Researcher: The target is a winged helix-turn-helix domain-containing protein from Nocardioides, possibly just one domain of it: MHEVQGIRVDPVDRRVWVDGDEVAFSRKEFDLLHALIARAGQVVSREELMRDVWNTTFWTSSKTIDVHLGWIRRKLNDDSRRPHLITTLRGRGLRFETEAPVRAS

The starting design is a 69-residue minibinder: PPEFSEDEFYAVGEGSPTPEEARRLLIRLARRIVRRYGPDSREAQLAKQLFINFMGDDEAEYERLLAAQ

Co-folded model of the target and the binder:
């Protein structure tokens, strides 16, 4: 069980809750989210994600991750222009943030 | 140039599709390939493999979508 910023992921039952409400994820959507939240606070490279989620040993399409990232952001209510959950680090990979980038005062 | 390629499959992402839109576009492409080259062709098998890997659907799901009108 992983829980970060109101996102809860049960890897055994493959279930996801967003702010207490269960949300359905496809197999690839779940695998991508799980790979990121299990390593929350760490940068996960695009090569690692293709290997771990899409089971490929070579880089065949850079857009696969980005399309699926857009889908999971929508389900997580994570704004792609100003995300608070998943940060894209150009040239490095993706990171599930352990806390929101802006704290309420 | 080949009628079907990884580049055409890749182009689905350029439109920022929803999952439903992506599935619909890719099945339409797969149907076109099957009609042109035959269901047992290498091109039909490639289209199936690319769909399954991209969407994460299983083979039975792909076959149901392919057969639907």
């Amino acid at each position: 069980m992983h829980e970060v910023q109101g996102i809860r992921v049960d890897p055994v039952d493959r279930r996801v809750w967003v702010d207490g409400d269960e949300v359905a994820f496809s197999r690839k959507e779940f695998d991508l989210l799980h790979a990121l939240i299990a390593r929350a606070g760490q940068v996960v490279s695009r090569e690692e994600l293709m290997r771990d989620v899409w089971n490929t040993t070579f880089w065949t399409s850079s857009k696969t991750i980005d399309v699926h990232l857009g889908w999971i952001r929508r389900k997580l209510n994570d704004d792609s222009r100003r995300p608070h959950l998943i940060t894209t680090l150009r040239g490095r990979g993706l990171r599930f943030e352990t806390e929101a980038p802006v704290r309420a005062s | 140039p080949p009628e079907f390629s990884e580049d055409e499959f890749y182009a689905v992402g350029e439109g920022s599709p929803t999952p439903e839109e992506a599935r619909r576009l890719l099945i339409r492409l797969a149907r076109r390939i099957v009609r042109r080259y035959g269901p047992d062709s290498r091109e039909a098998q490639l289209a199936k493999q690319l769909f399954i890997n991209f969407m994460g659907d299983d083979e039975a799901e792909y076959e149901r979508l392919l057969a639907a009108q």

Where do they meet?

Modeller: The target site combines helical residues R27, K28, E29, W54, K63, T64, V67, H68, W71, R74 and K75 with loop residues S26, T56 and F58 through S61. All structures and outcomes here come from prediction, with no assay behind them. Each mutant is compared with the template, the best design so far.

Researcher: What does G56N do in the binder?

Modeller: It scores below the template. G56 sits in a loop, its backbone hydrogen-bonded to target R27, and with asparagine there is no reliably predicted complex. The loop may need a backbone shape that glycine adopts most easily.

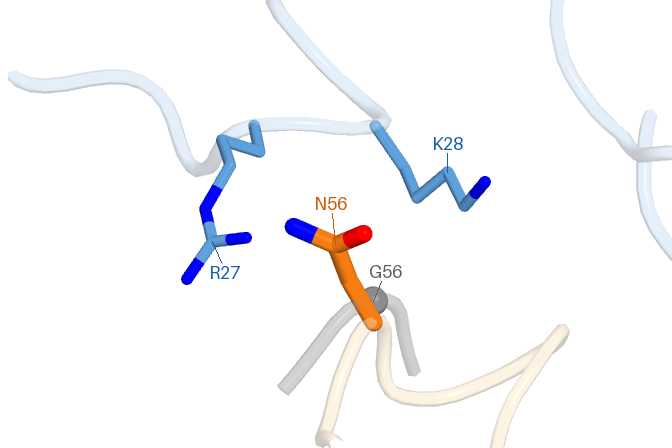
G56N near target R27 and K28, with the old side chain gray, the new one orange and target residues blue. In every panel, a dashed line is a polar contact in that particular model; the text follows the consensus of the predictions, so the two can differ.

Researcher: And F54A, in the binder's third helix?

Modeller: That also scores below. F54 rests against target T64, V67 and H68, with a backbone hydrogen bond to H68. Alanine leaves the binder's placement uncertain, probably because a methyl group cannot fill the ring's space.

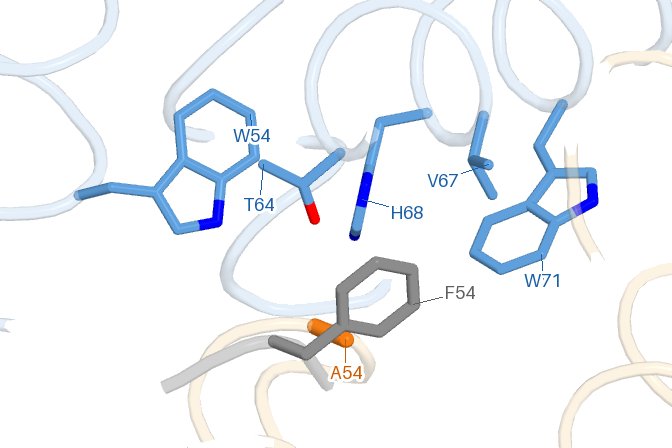
F54A with target W54, T64, V67, H68 and W71.

Researcher: What about F54T?

Modeller: Threonine comes in below the template, again without a dependable pose. Small, polar and branched, it seems a poor substitute for a broad nonpolar ring.

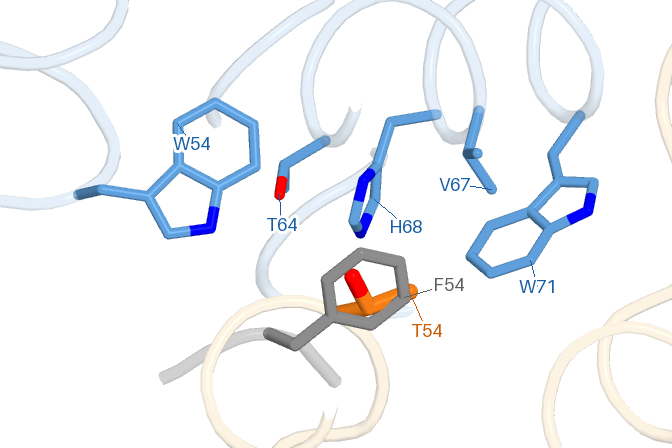
F54T with target W54, T64, V67, H68 and W71.

Researcher: How does G56Q fare?

Modeller: It scores below. As with asparagine, no clear docking emerges to replace the one bonded to target R27. Two amides faring alike suggests that the loss of glycine is the trouble.

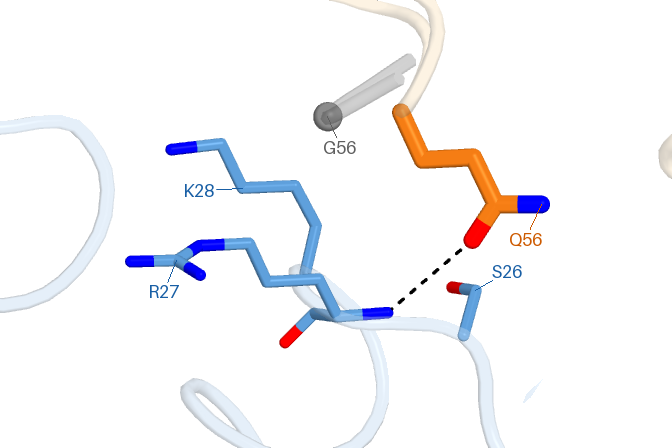
G56Q near target S26, R27 and K28.

Researcher: What happens with G13N, in the binder's first helix?

Modeller: The score is about level. G13 only grazes target V67, and asparagine makes no lasting contact, so little is gained or lost.

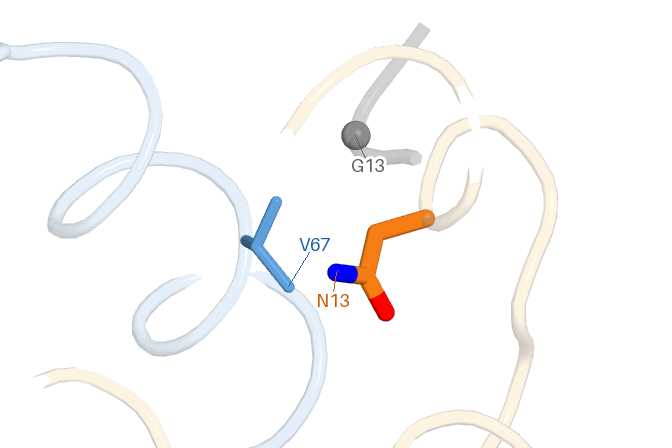
G13N beside target V67.

Researcher: And E61V, in the binder's fourth helix?

Modeller: No real change. Neither glutamate nor valine touches the target consistently, which probably explains why removing the charge matters so little.

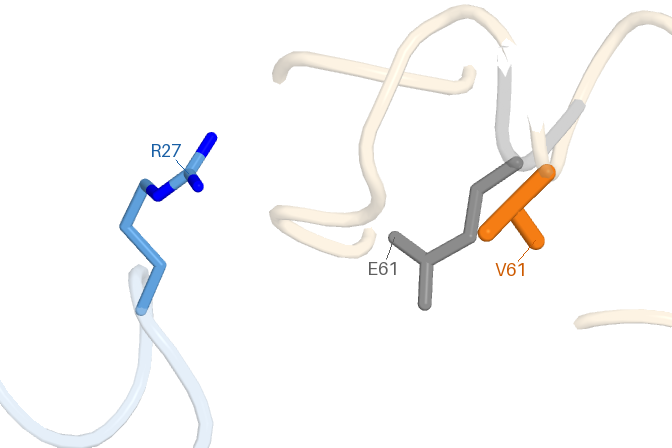
E61V, with target R27 shown.

Researcher: What does F54P do?

Modeller: It falls below the template, and the model cannot settle on a complex. Proline removes the ring that lies on target T64, V67 and H68, and it may also distort the helix.

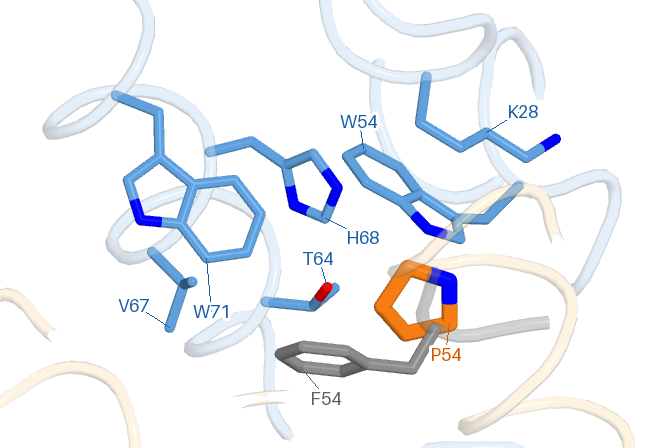
F54P with target K28, W54, T64, V67, H68 and W71.

Researcher: How about Y10F, in the binder's first helix?

Modeller: The two score about the same. Y10 leans on target K63, while phenylalanine only brushes it. The hydroxyl appears dispensable.

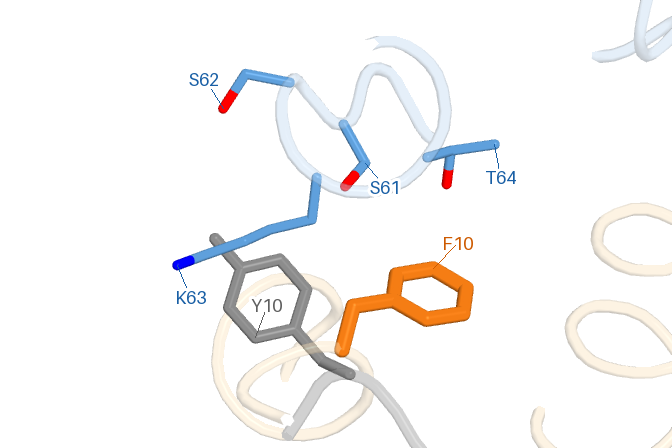
Y10F with target S61, S62, K63 and T64.

Researcher: And Y10T?

Modeller: Level again. Threonine trades the packing on target K63 for light touches on S61, K63 and T64, so the ring itself seems to contribute little.

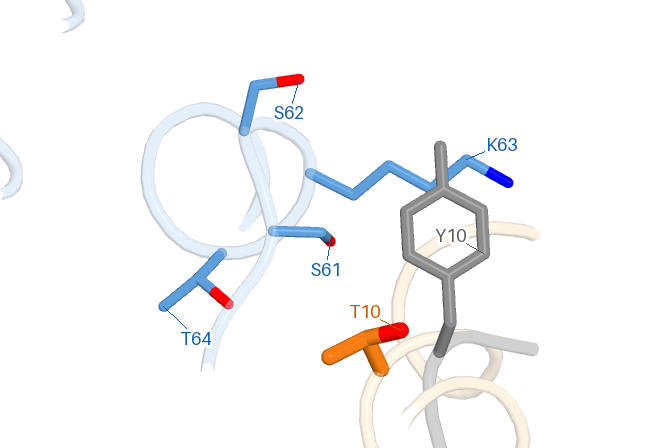
Y10T with target S61, S62, K63 and T64.

Researcher: What about D57E, in the binder loop?

Modeller: It ties with the template, more or less. Both acids barely reach target R27, and the extra length brings no firmer contact. The template is still the starting design.

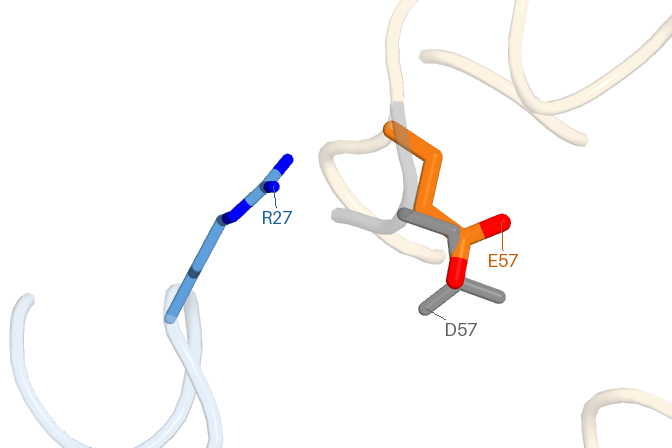
D57E beside target R27.

Researcher: What does P17R do, in the loop after the binder's first helix?

Modeller: It scores far above and becomes the template. The proline's backbone hydrogen-bonds to target W71, whereas the arginine's bonds to target R74. Binder S16 takes over the bond to W71, and binder P19 gains packing on target S26 and E29. Arginine near R74 puts two positive charges together, so the benefit more plausibly comes from a loop free to reseat itself.

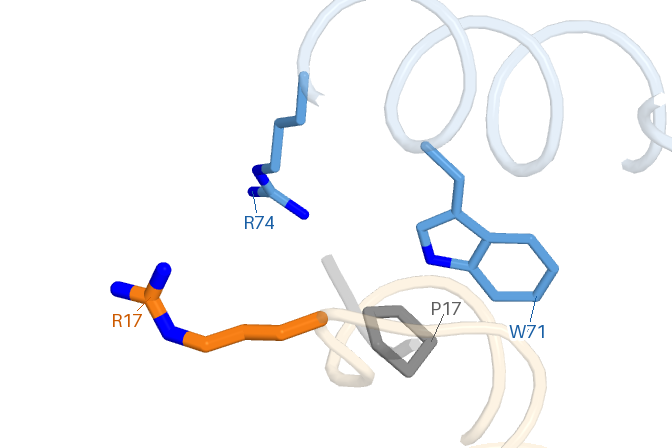
P17R with target W71 and R74, the old binder laid onto the new pose.

Researcher: How does N53S fare, in the binder's third helix?

Modeller: It scores about even and is not kept. Serine retains the bond from its own backbone to target W54, but loses the asparagine's side-chain hydrogen bonds to target T60 and the W54 backbone. Binder E6 picks up a bond to T60, which may compensate.

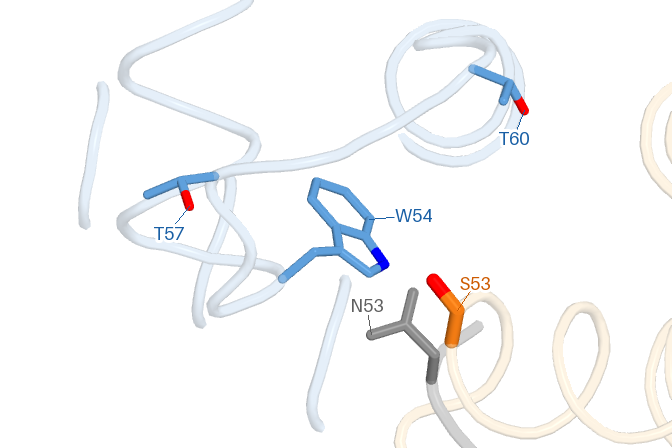
N53S with target W54, T57 and T60.

Researcher: And G13A?

Modeller: This mutant scores far above the template and replaces it. Both residues only skim target V67 and W71, so the contacts do not explain the gain. Alanine favors a helix more than glycine or the asparagine tried earlier, and may steady this one.

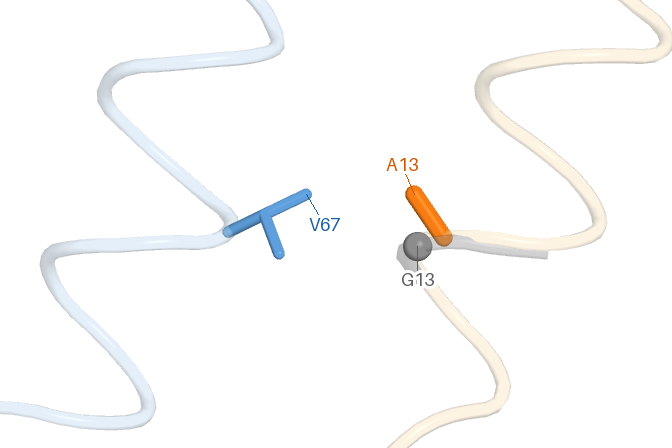
G13A beside target V67.

Researcher: What happens with Y10I?

Modeller: It scores above, giving a new template that also carries P17R and G13A. Tyrosine lies against target K63 and T64, while isoleucine lies against K63 and W59. Binder E6 also gains packing on W59 and hydrogen bonds to target T60, though binder N53 loses its backbone bond to target W54. A compact nonpolar side chain may let the helix settle against W59. Phenylalanine and threonine were tried on an earlier template, so they are not a direct comparison.

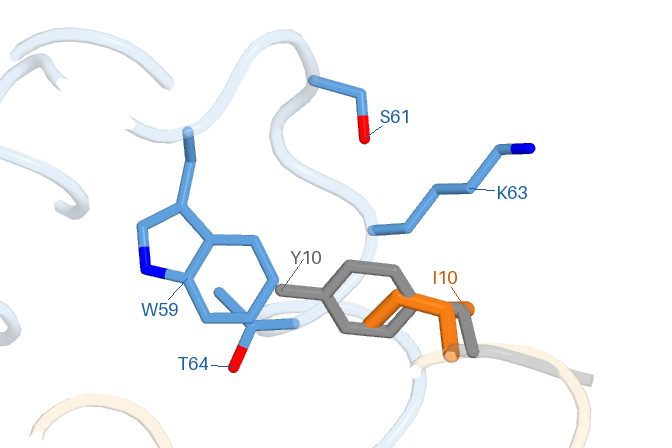
Y10I with target W59, S61, K63 and T64.

Researcher: What about F54V on this template?

Modeller: It lands far below. Binder F54 now packs against target W59, T64, V67, H68 and W71, but valine makes just a backbone hydrogen bond to T64. Binder E6 and F9 both come off W59. Binder D7 gains a salt bridge to target K63, and binder I10 and A13 pack on V67, but these apparently cannot make up for the ring.

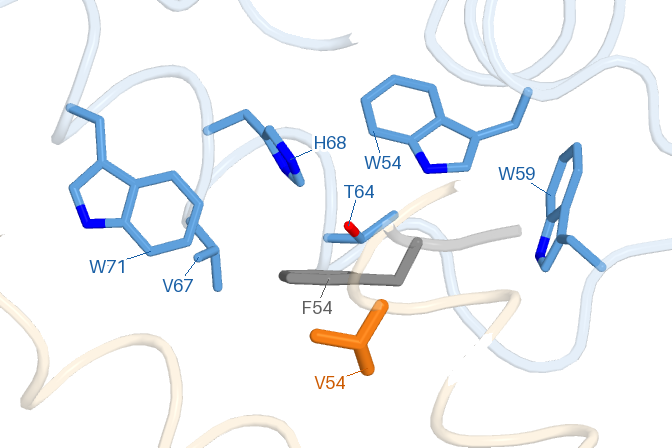
F54V with target W54, W59, T64, V67, H68 and W71.

Researcher: And F9S, in the binder's first helix?

Modeller: The score drops far below the template's. F9 packs against target W59, whereas serine has no persistent contact, and binder N53 also loses its packing on target W54. The tryptophan at 59 seems to need a sizeable nonpolar partner.

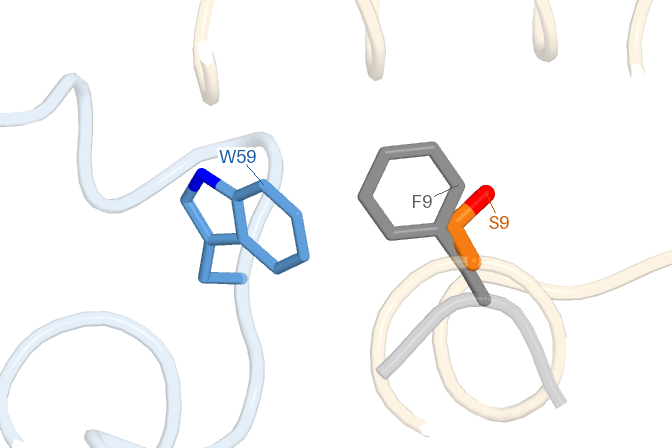
F9S beside target W59.

Researcher: How does F54L do?

Modeller: Leucine scores far below. It keeps the backbone bond to target H68, but packs only on T64. Binder F9 leaves target W59 and binder N53 loses contacts with target W54. The D7 salt bridge to target K63 appears again, and binder A13 packs on target V67 and W71, without rescuing the score. Being nonpolar is apparently not enough here; the breadth of the ring seems to matter.

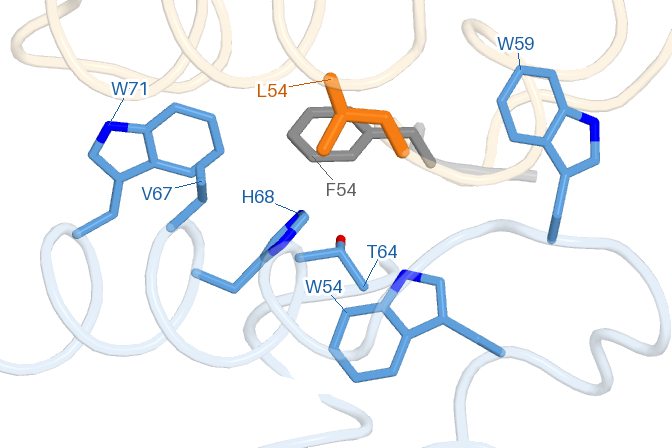
F54L with target W54, W59, T64, V67, H68 and W71.

Researcher: What does L50D do, in the binder's third helix?

Modeller: It scores far below the template. L50 nestles against target F58 and W59, while aspartate hardly meets W59. Binder F9 loses W59 too, and binder N53 exchanges its packing and side-chain bond with target W54 for a backbone bond. A short, charged group likely suits these aromatic rings poorly.

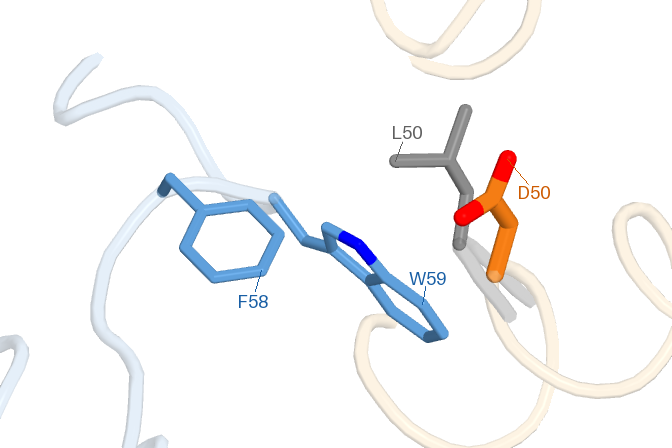
L50D with target F58 and W59.

Researcher: And L50Y?

Modeller: It scores on a par with the template, which stays. Tyrosine covers target F58 and W59 as leucine does, suggesting that either kind of bulky, largely nonpolar side chain serves.

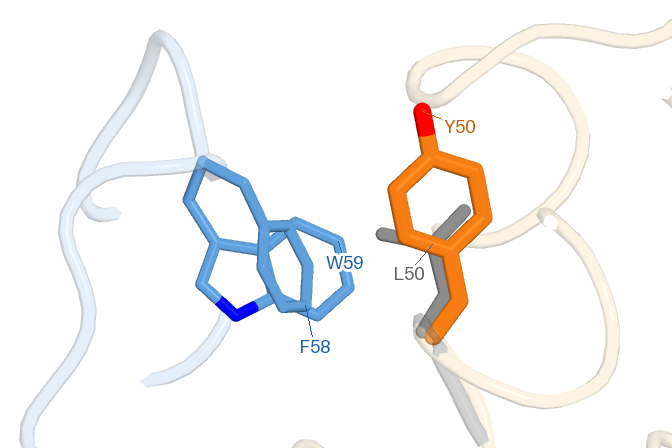
L50Y with target F58 and W59.

Researcher: Which design comes out best overall?

Modeller: Y10I/G13A/P17R, which scores far above the start and has a confidently predicted interface: PPEFSEDEFIAVAEGSRTPEEARRLLIRLARRIVRRYGPDSREAQLAKQLFINFMGDDEAEYERLLAAQ

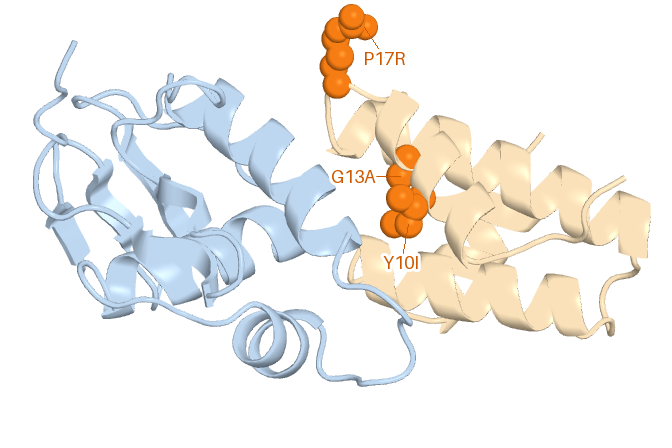
The final complex, with the target pale blue, the binder pale orange and side chains that differ from the start as orange spheres.

Researcher: So what does this target want from a binder?

Modeller: The predictions favor nonpolar cover for its exposed aromatic residues. Binder F54 is central, spanning target W59, T64, V67, H68 and W71, and every replacement tried scores below it. Around target W59 they favor phenylalanine at binder position 9, isoleucine at 10, and leucine or tyrosine at 50, which also covers target F58. Binder P19 and A22 pack on target W71.

Polar contacts border this core: binder E6 bonds to target T60 and S61, and binder D57 pairs with target R27, though aspartate shows no edge over glutamate when tested. The backbone seems to matter too. The predictions favor alanine at binder position 13, arginine over proline at 17, where the loop bonds to target W71 and R74, and glycine at 56 beside target R27. They argue against shrinking F54, putting amides at 56, and placing small polar or charged side chains at 9 or 50.